Substitutions in a minibinder against a YCII-related domain-containing protein

The target is a YCII-related domain-containing protein from Gammaproteobacteria.

Target sequence: MKTCYLVMVTRTPAFRDEVGAEHVRFLDEVRARGQLLLTGGFTDKTGGAYVLQDIADLAAAQALVDTDPLLVHGSATARIHEWSTR

Starting binder: SFFLDFDDDDDDEEFEFFVRELLREIGFGDVDPEDFELLKDIMRAFAKPMKEEVHDPAIFRRKMKDLVKGYADELRERRKRRQ

The two are predicted to dock like this:
């Protein structure tokens, strides 16, 4: 059993492409720490999602997500869902 | 529900078929069982909150496919690093 954090990202009207580039670098850092299981952007440009692993709890996941440039700069909002694998 | 009902574990065969069809569509047919089971769990976990936001079955399917592609891309990168 493995606990993961599903992060669903929805762009705001204030979304900017340069903030999206910063977000990619943020995800590269998360991946380098072994904490990124999946990431994908939606082809309709409404947002995307990423999945975090090896995070202590929901509070830690939220703290990490709060540092995402998309959220820091108001380019997107996010919802986090905790789930465990079978 | 639109064209498939993605409730709980008693729909697992239909959901498994759905995920395998998405993998085939993106051209990613060689996935080992452990990676597939994790993908299936992840996609089921996405399906629930996605249903709350997306009511058009075609849009829902496209977004689920985008996520499957994201997972496949991560697996391809992982395989390159091991070779």

Every structure and every effect on binding described here comes from computation, not experiment.

1. For G70S with Y71L, predicted binding to the target is much lower. Both sit in binder helix 3. Ser70, like the glycine, only grazes the target, while Leu71 keeps the tyrosine's contact with target Leu38. Losing the aromatic ring may be costly, but the serine could also be responsible. The starting design remains the incumbent.

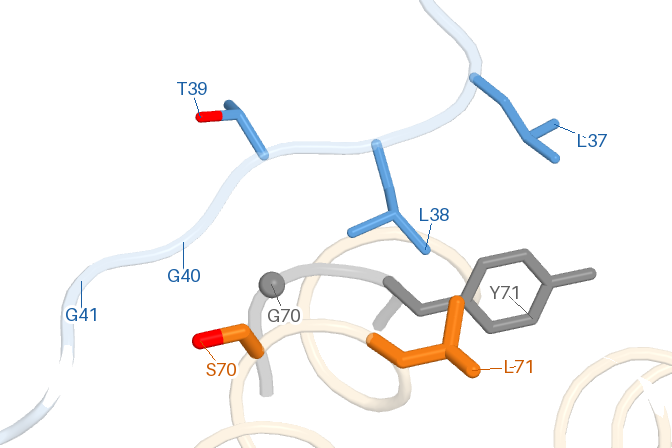
G70S and Y71L near target Leu38, Thr39 and Gly40, with old side chains gray, new ones orange and target residues blue. In every panel, a dashed line is a polar contact in that particular model; the discussion ignores those that don't recur across predictions.

2. P49I leaves the design a stronger binder in the prediction. In helix 2, Pro49 rests against target Met8 and His81, whereas Ile49 meets Leu6 and His81. Isoleucine probably suits this largely nonpolar patch and restores the backbone NH that proline lacks. Although binder Met50 loses contact with target Phe42, this variant becomes the incumbent.

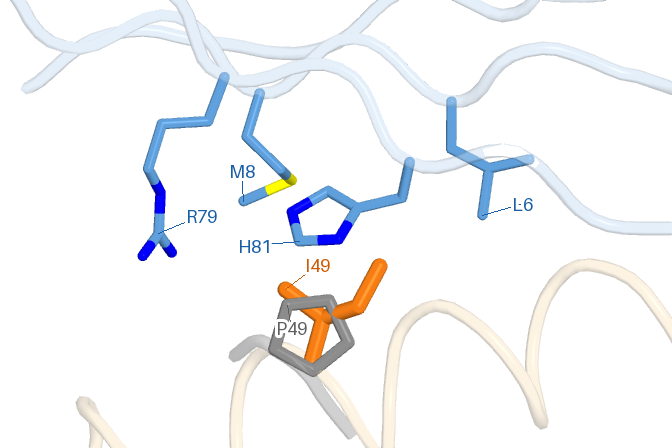
P49I beside target Leu6, Met8, Arg79 and His81.

3. Adding I49D and K63M to the binder should make binding much weaker. Asp49 trades packing against target Leu6 and His81 for a salt bridge to Arg79. In helix 3, Met63 still touches target Phe42 but lacks the lysine's salt bridge to Asp44 and hydrogen bond to Thr46. Either loss could explain the drop, and neither substitution is kept.

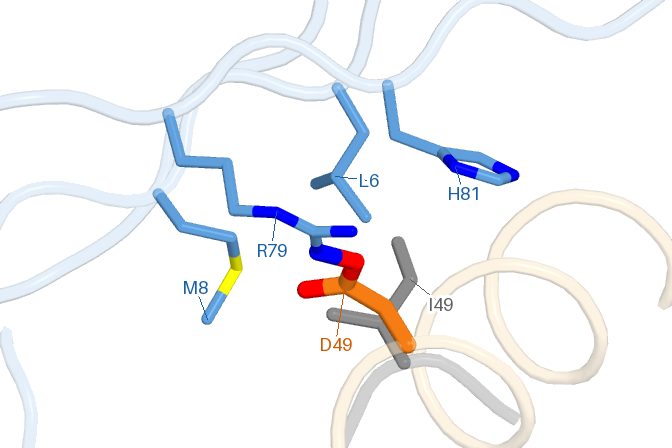
I49D with target Leu6, Met8, Arg79 and His81.

4. The model's output for D41L is essentially unaltered binding. Asp41 in helix 2 already lies against target Trp83, and leucine keeps that contact while also reaching Thr85. The extra contact apparently adds little, so the incumbent keeps Asp41.

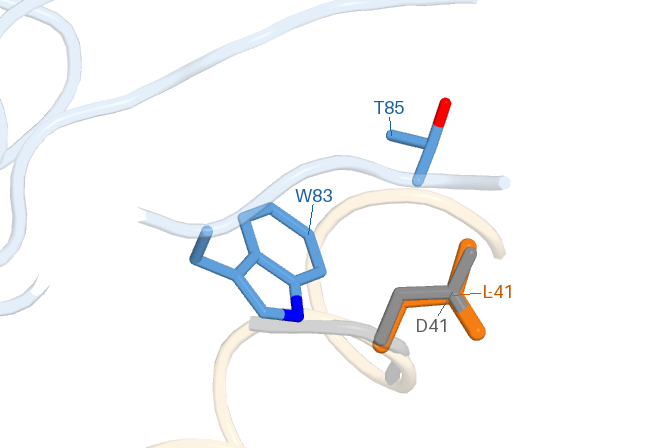
D41L next to target Trp83 and Thr85.

5. For F3L, computed binding holds about steady. This binder loop position makes no lasting contact with the target as either phenylalanine or leucine, which probably explains the indifference. Phe3 stays.

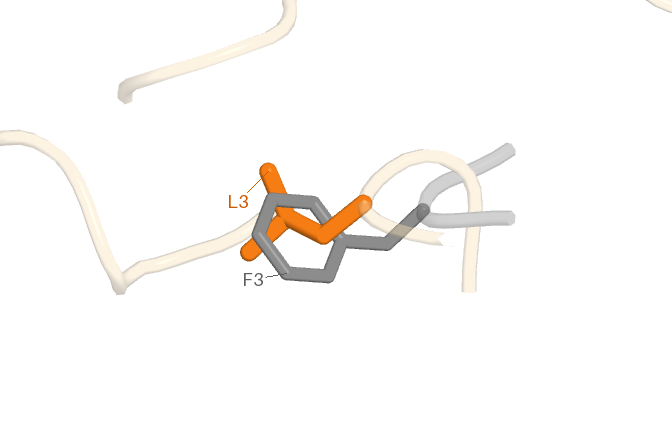
F3L, with no target residue close enough to draw.

6. E53D leaves the design a far weaker predicted binder. Glutamate and aspartate at this helix 2 position both form a salt bridge with target Arg79, so the contacts alone don't explain the drop. Aspartate is one methylene shorter and may reach the arginine with poorer geometry. The incumbent retains Glu53.

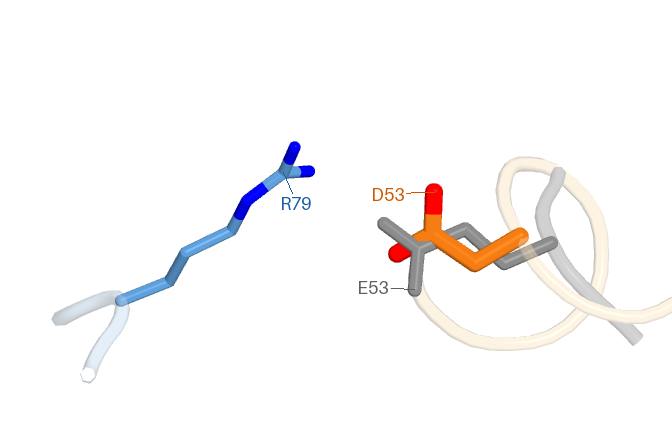
E53D facing target Arg79.

7. Adding I42L and K63F is expected to weaken binding sharply. Leu42 in helix 2 keeps the contacts with target Leu37 and Trp83 and adds Val51. Phe63 lies against target Phe42 and Asp44 but cannot make the lysine's polar bonds. That echoes round 3 and suggests Lys63 matters, though neither round isolates it. Both substitutions are discarded.

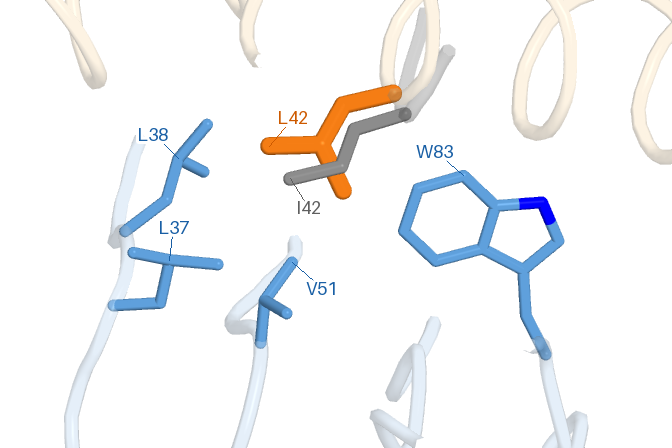
I42L among target Leu37, Leu38, Val51 and Trp83.

8. For D66G with L67I, both in helix 3, the model returns severely impaired binding. Asp66 sits against target Phe42 and Thr43 and hydrogen-bonds to the threonine's backbone and side chain, while Gly66 merely brushes target Gly40 and Gly41. Ile67 keeps the leucine's contact with target Phe42 and adds Ala49. The lost hydrogen bonds and glycine's poor helix propensity are plausible causes, but Ile67 may contribute. The incumbent stands.

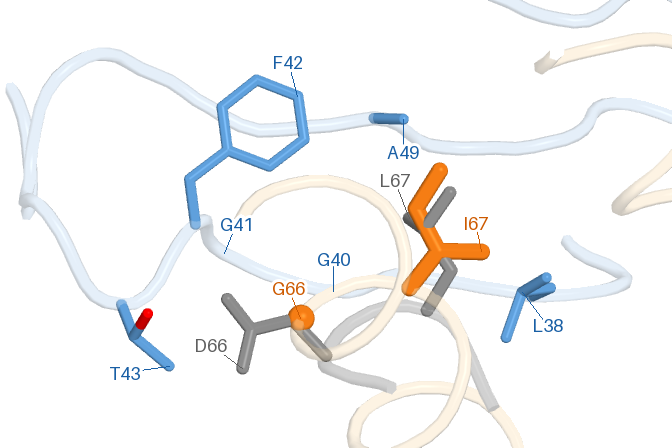
D66G and L67I near target Gly40, Gly41, Phe42, Thr43 and Ala49.

9. For Y71W, modelled binding is roughly unchanged. Tryptophan leans on target Leu38 just as tyrosine does, so a larger aromatic ring seems to fit without finding anything more to hold. The substitution is not carried forward.

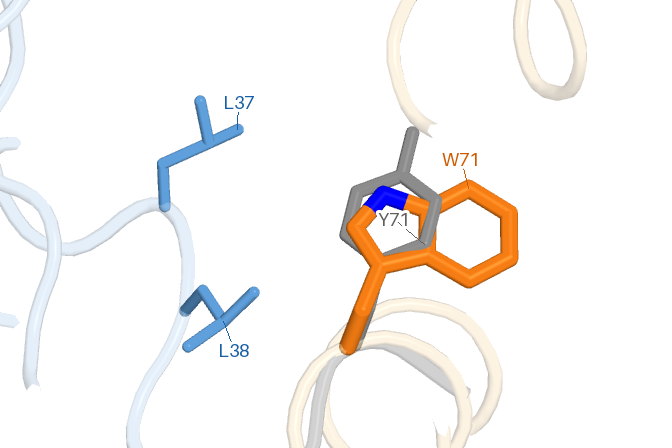
Y71W beside target Leu37 and Leu38.

10. R62H with D66L leaves a much weaker binder, by prediction. In the incumbent, Arg62 of helix 3 only skims target Thr43, while Asp66 hydrogen-bonds to it, as a leucine side chain cannot. The variant cannot be placed reliably on the target, so its new contacts are unknown. Neither substitution is kept.

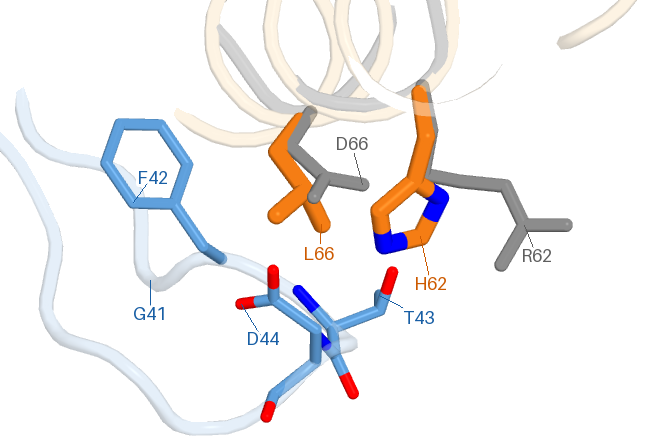
R62H and D66L, laid onto the incumbent's pose, near target Phe42, Thr43 and Asp44.

11. Adding D66Y alone should make binding far weaker. Again the binder's placement is uncertain, but this time the effect belongs to position 66. Together with rounds 8 and 10, this suggests that target Thr43 favors a compact hydrogen-bond acceptor, which glycine, leucine and tyrosine do not supply. Asp66 stays.

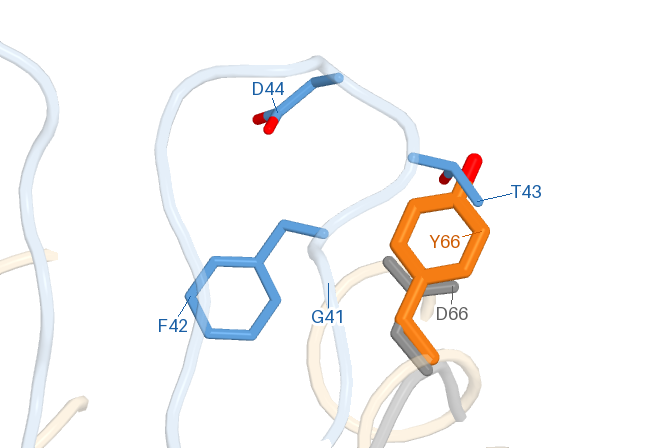
D66Y, laid onto the incumbent's pose, near target Gly41, Phe42, Thr43 and Asp44.

12. The model's output for A45M with E74S is impaired binding. Met45 in helix 2 adds target Leu6 to the alanine's contact with Trp83. Ser74 in helix 3 gives up the glutamate's salt bridge to target Arg31 and only grazes Leu38. Binder Leu67 also shifts from target Phe42 to Leu38. The lost charge pair may outweigh the added packing, though the two effects aren't separated. The incumbent is unchanged.

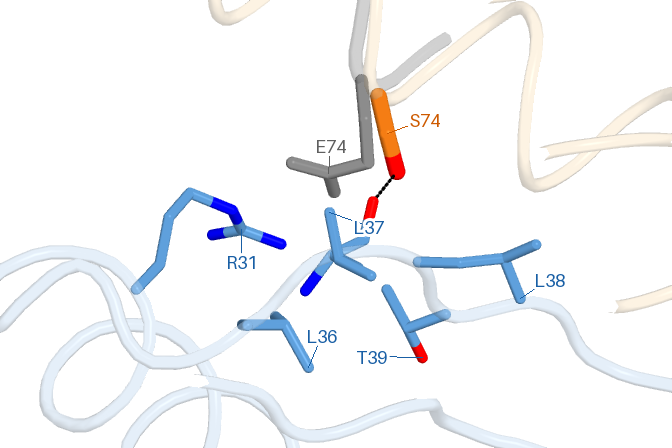
E74S near target Arg31, Leu37, Leu38 and Thr39.

13. For Y71F with R78K, both in helix 3, predicted binding is higher. Phe71 touches target Thr39 as well as Leu38. Where Arg78 has no stable contact, Lys78 hydrogen-bonds to the backbone of target Leu36 and rests on Leu37, despite the like charge of nearby Arg31. Binder Leu67 also gains target Gly40 and Ala49, and binder Leu75 gains target Leu38. The helix seems to seat more snugly, though neither substitution can be credited alone. Both join the incumbent.

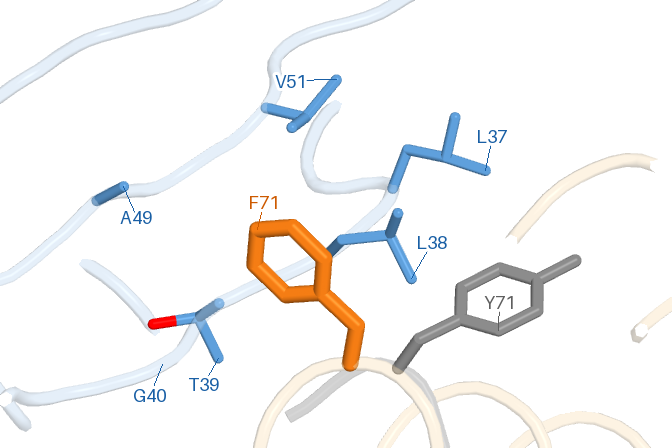
Y71F with target Leu37, Leu38, Thr39 and Gly40.

14. I49V with L67P leaves the design a much weaker binder in the model. Val49 keeps target His81 but exchanges Leu6 for Met8 and Arg79. Pro67 keeps target Phe42 but loses Gly40 and Ala49, and binder Phe46 comes away from target Ala49 and Val51. Proline could well distort helix 3, although the valine's share is unknown. Both are discarded.

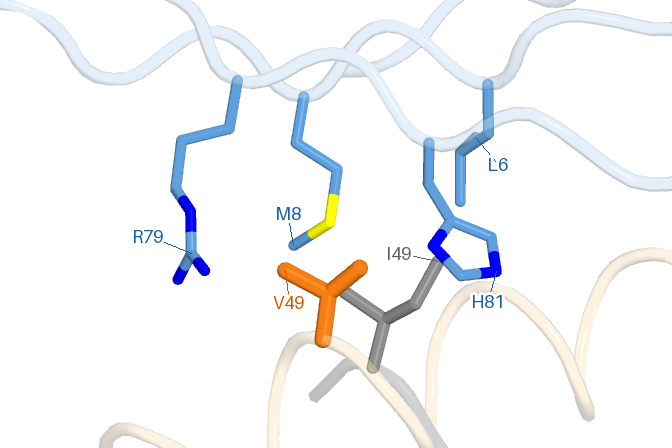
I49V beside target Leu6, Met8, Arg79 and His81.

15. Adding E74Y to the binder should weaken binding greatly. Tyrosine settles against target Leu37, replacing the glutamate's salt bridge to Arg31 and contact with Leu38, and packing along helix 2 shifts too. Serine in round 12 also removes that bridge, so the negative charge probably matters. Glu74 stays.

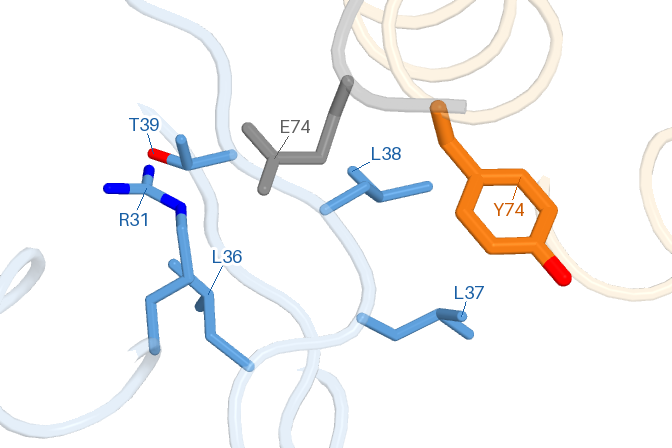
E74Y near target Arg31, Leu37 and Leu38.

16. For F71H, the model returns strongly impaired binding. His71 keeps target Leu38 but loses Thr39, and binder Phe46 loses target Ala49 and Val51. Histidine is aromatic, but it is smaller and more polar than phenylalanine, tyrosine or tryptophan, which likely suits this hydrophobic spot poorly. The incumbent keeps Phe71.

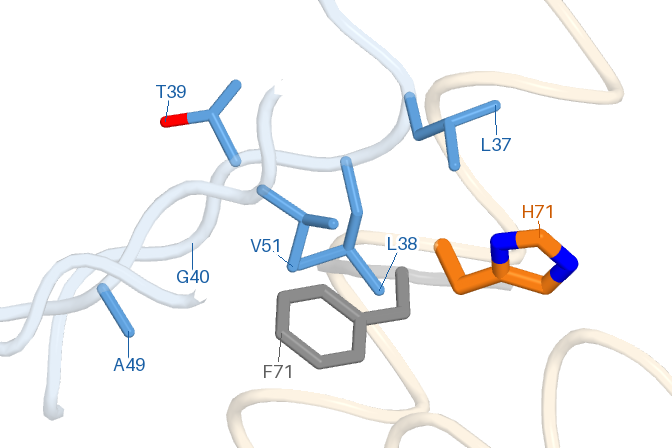
F71H with target Leu38, Thr39, Ala49 and Val51.

The best design is the one from round 13, carrying P49I, Y71F and R78K, and it is predicted to bind far better than the start.

Final binder: SFFLDFDDDDDDEEFEFFVRELLREIGFGDVDPEDFELLKDIMRAFAKIMKEEVHDPAIFRRKMKDLVKGFADELREKRKRRQ

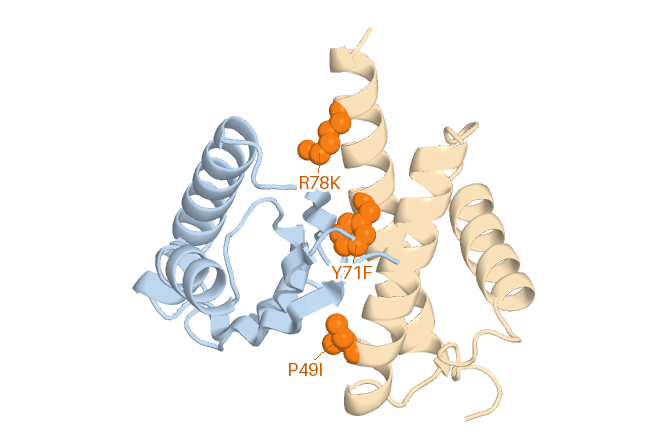
The final complex, with the target pale blue, the binder pale orange and the side chains from P49I, Y71F and R78K as orange spheres.

On helix 2, the predictions favor a nonpolar face, with binder Ile42, Ala45, Phe46, Ile49 and Met50 covering target Leu6, Met8, Val51, His81 and Trp83. On helix 3, they favor Leu67 against target Phe42 and a large, mostly hydrophobic ring at position 71 against target Leu38. Lys78, near the backbone of target Leu36, is tested only together with Phe71.

Around that core, they favor closely matched polar partners: binder Glu53 for target Arg79, binder Lys63 for target Asp44 and Thr46, binder Asp66 for target Thr43, and binder Glu74 for target Arg31. Single substitutions argue against shortening Glu53, putting tyrosine at 66 or 74, or putting histidine at 71. Paired ones caution, less firmly, against a hydrophobic residue at 63, a negative charge at 49, and glycine at 66 or proline at 67. Across these rounds, no variant that trades one of those polar partners for more packing improves predicted binding.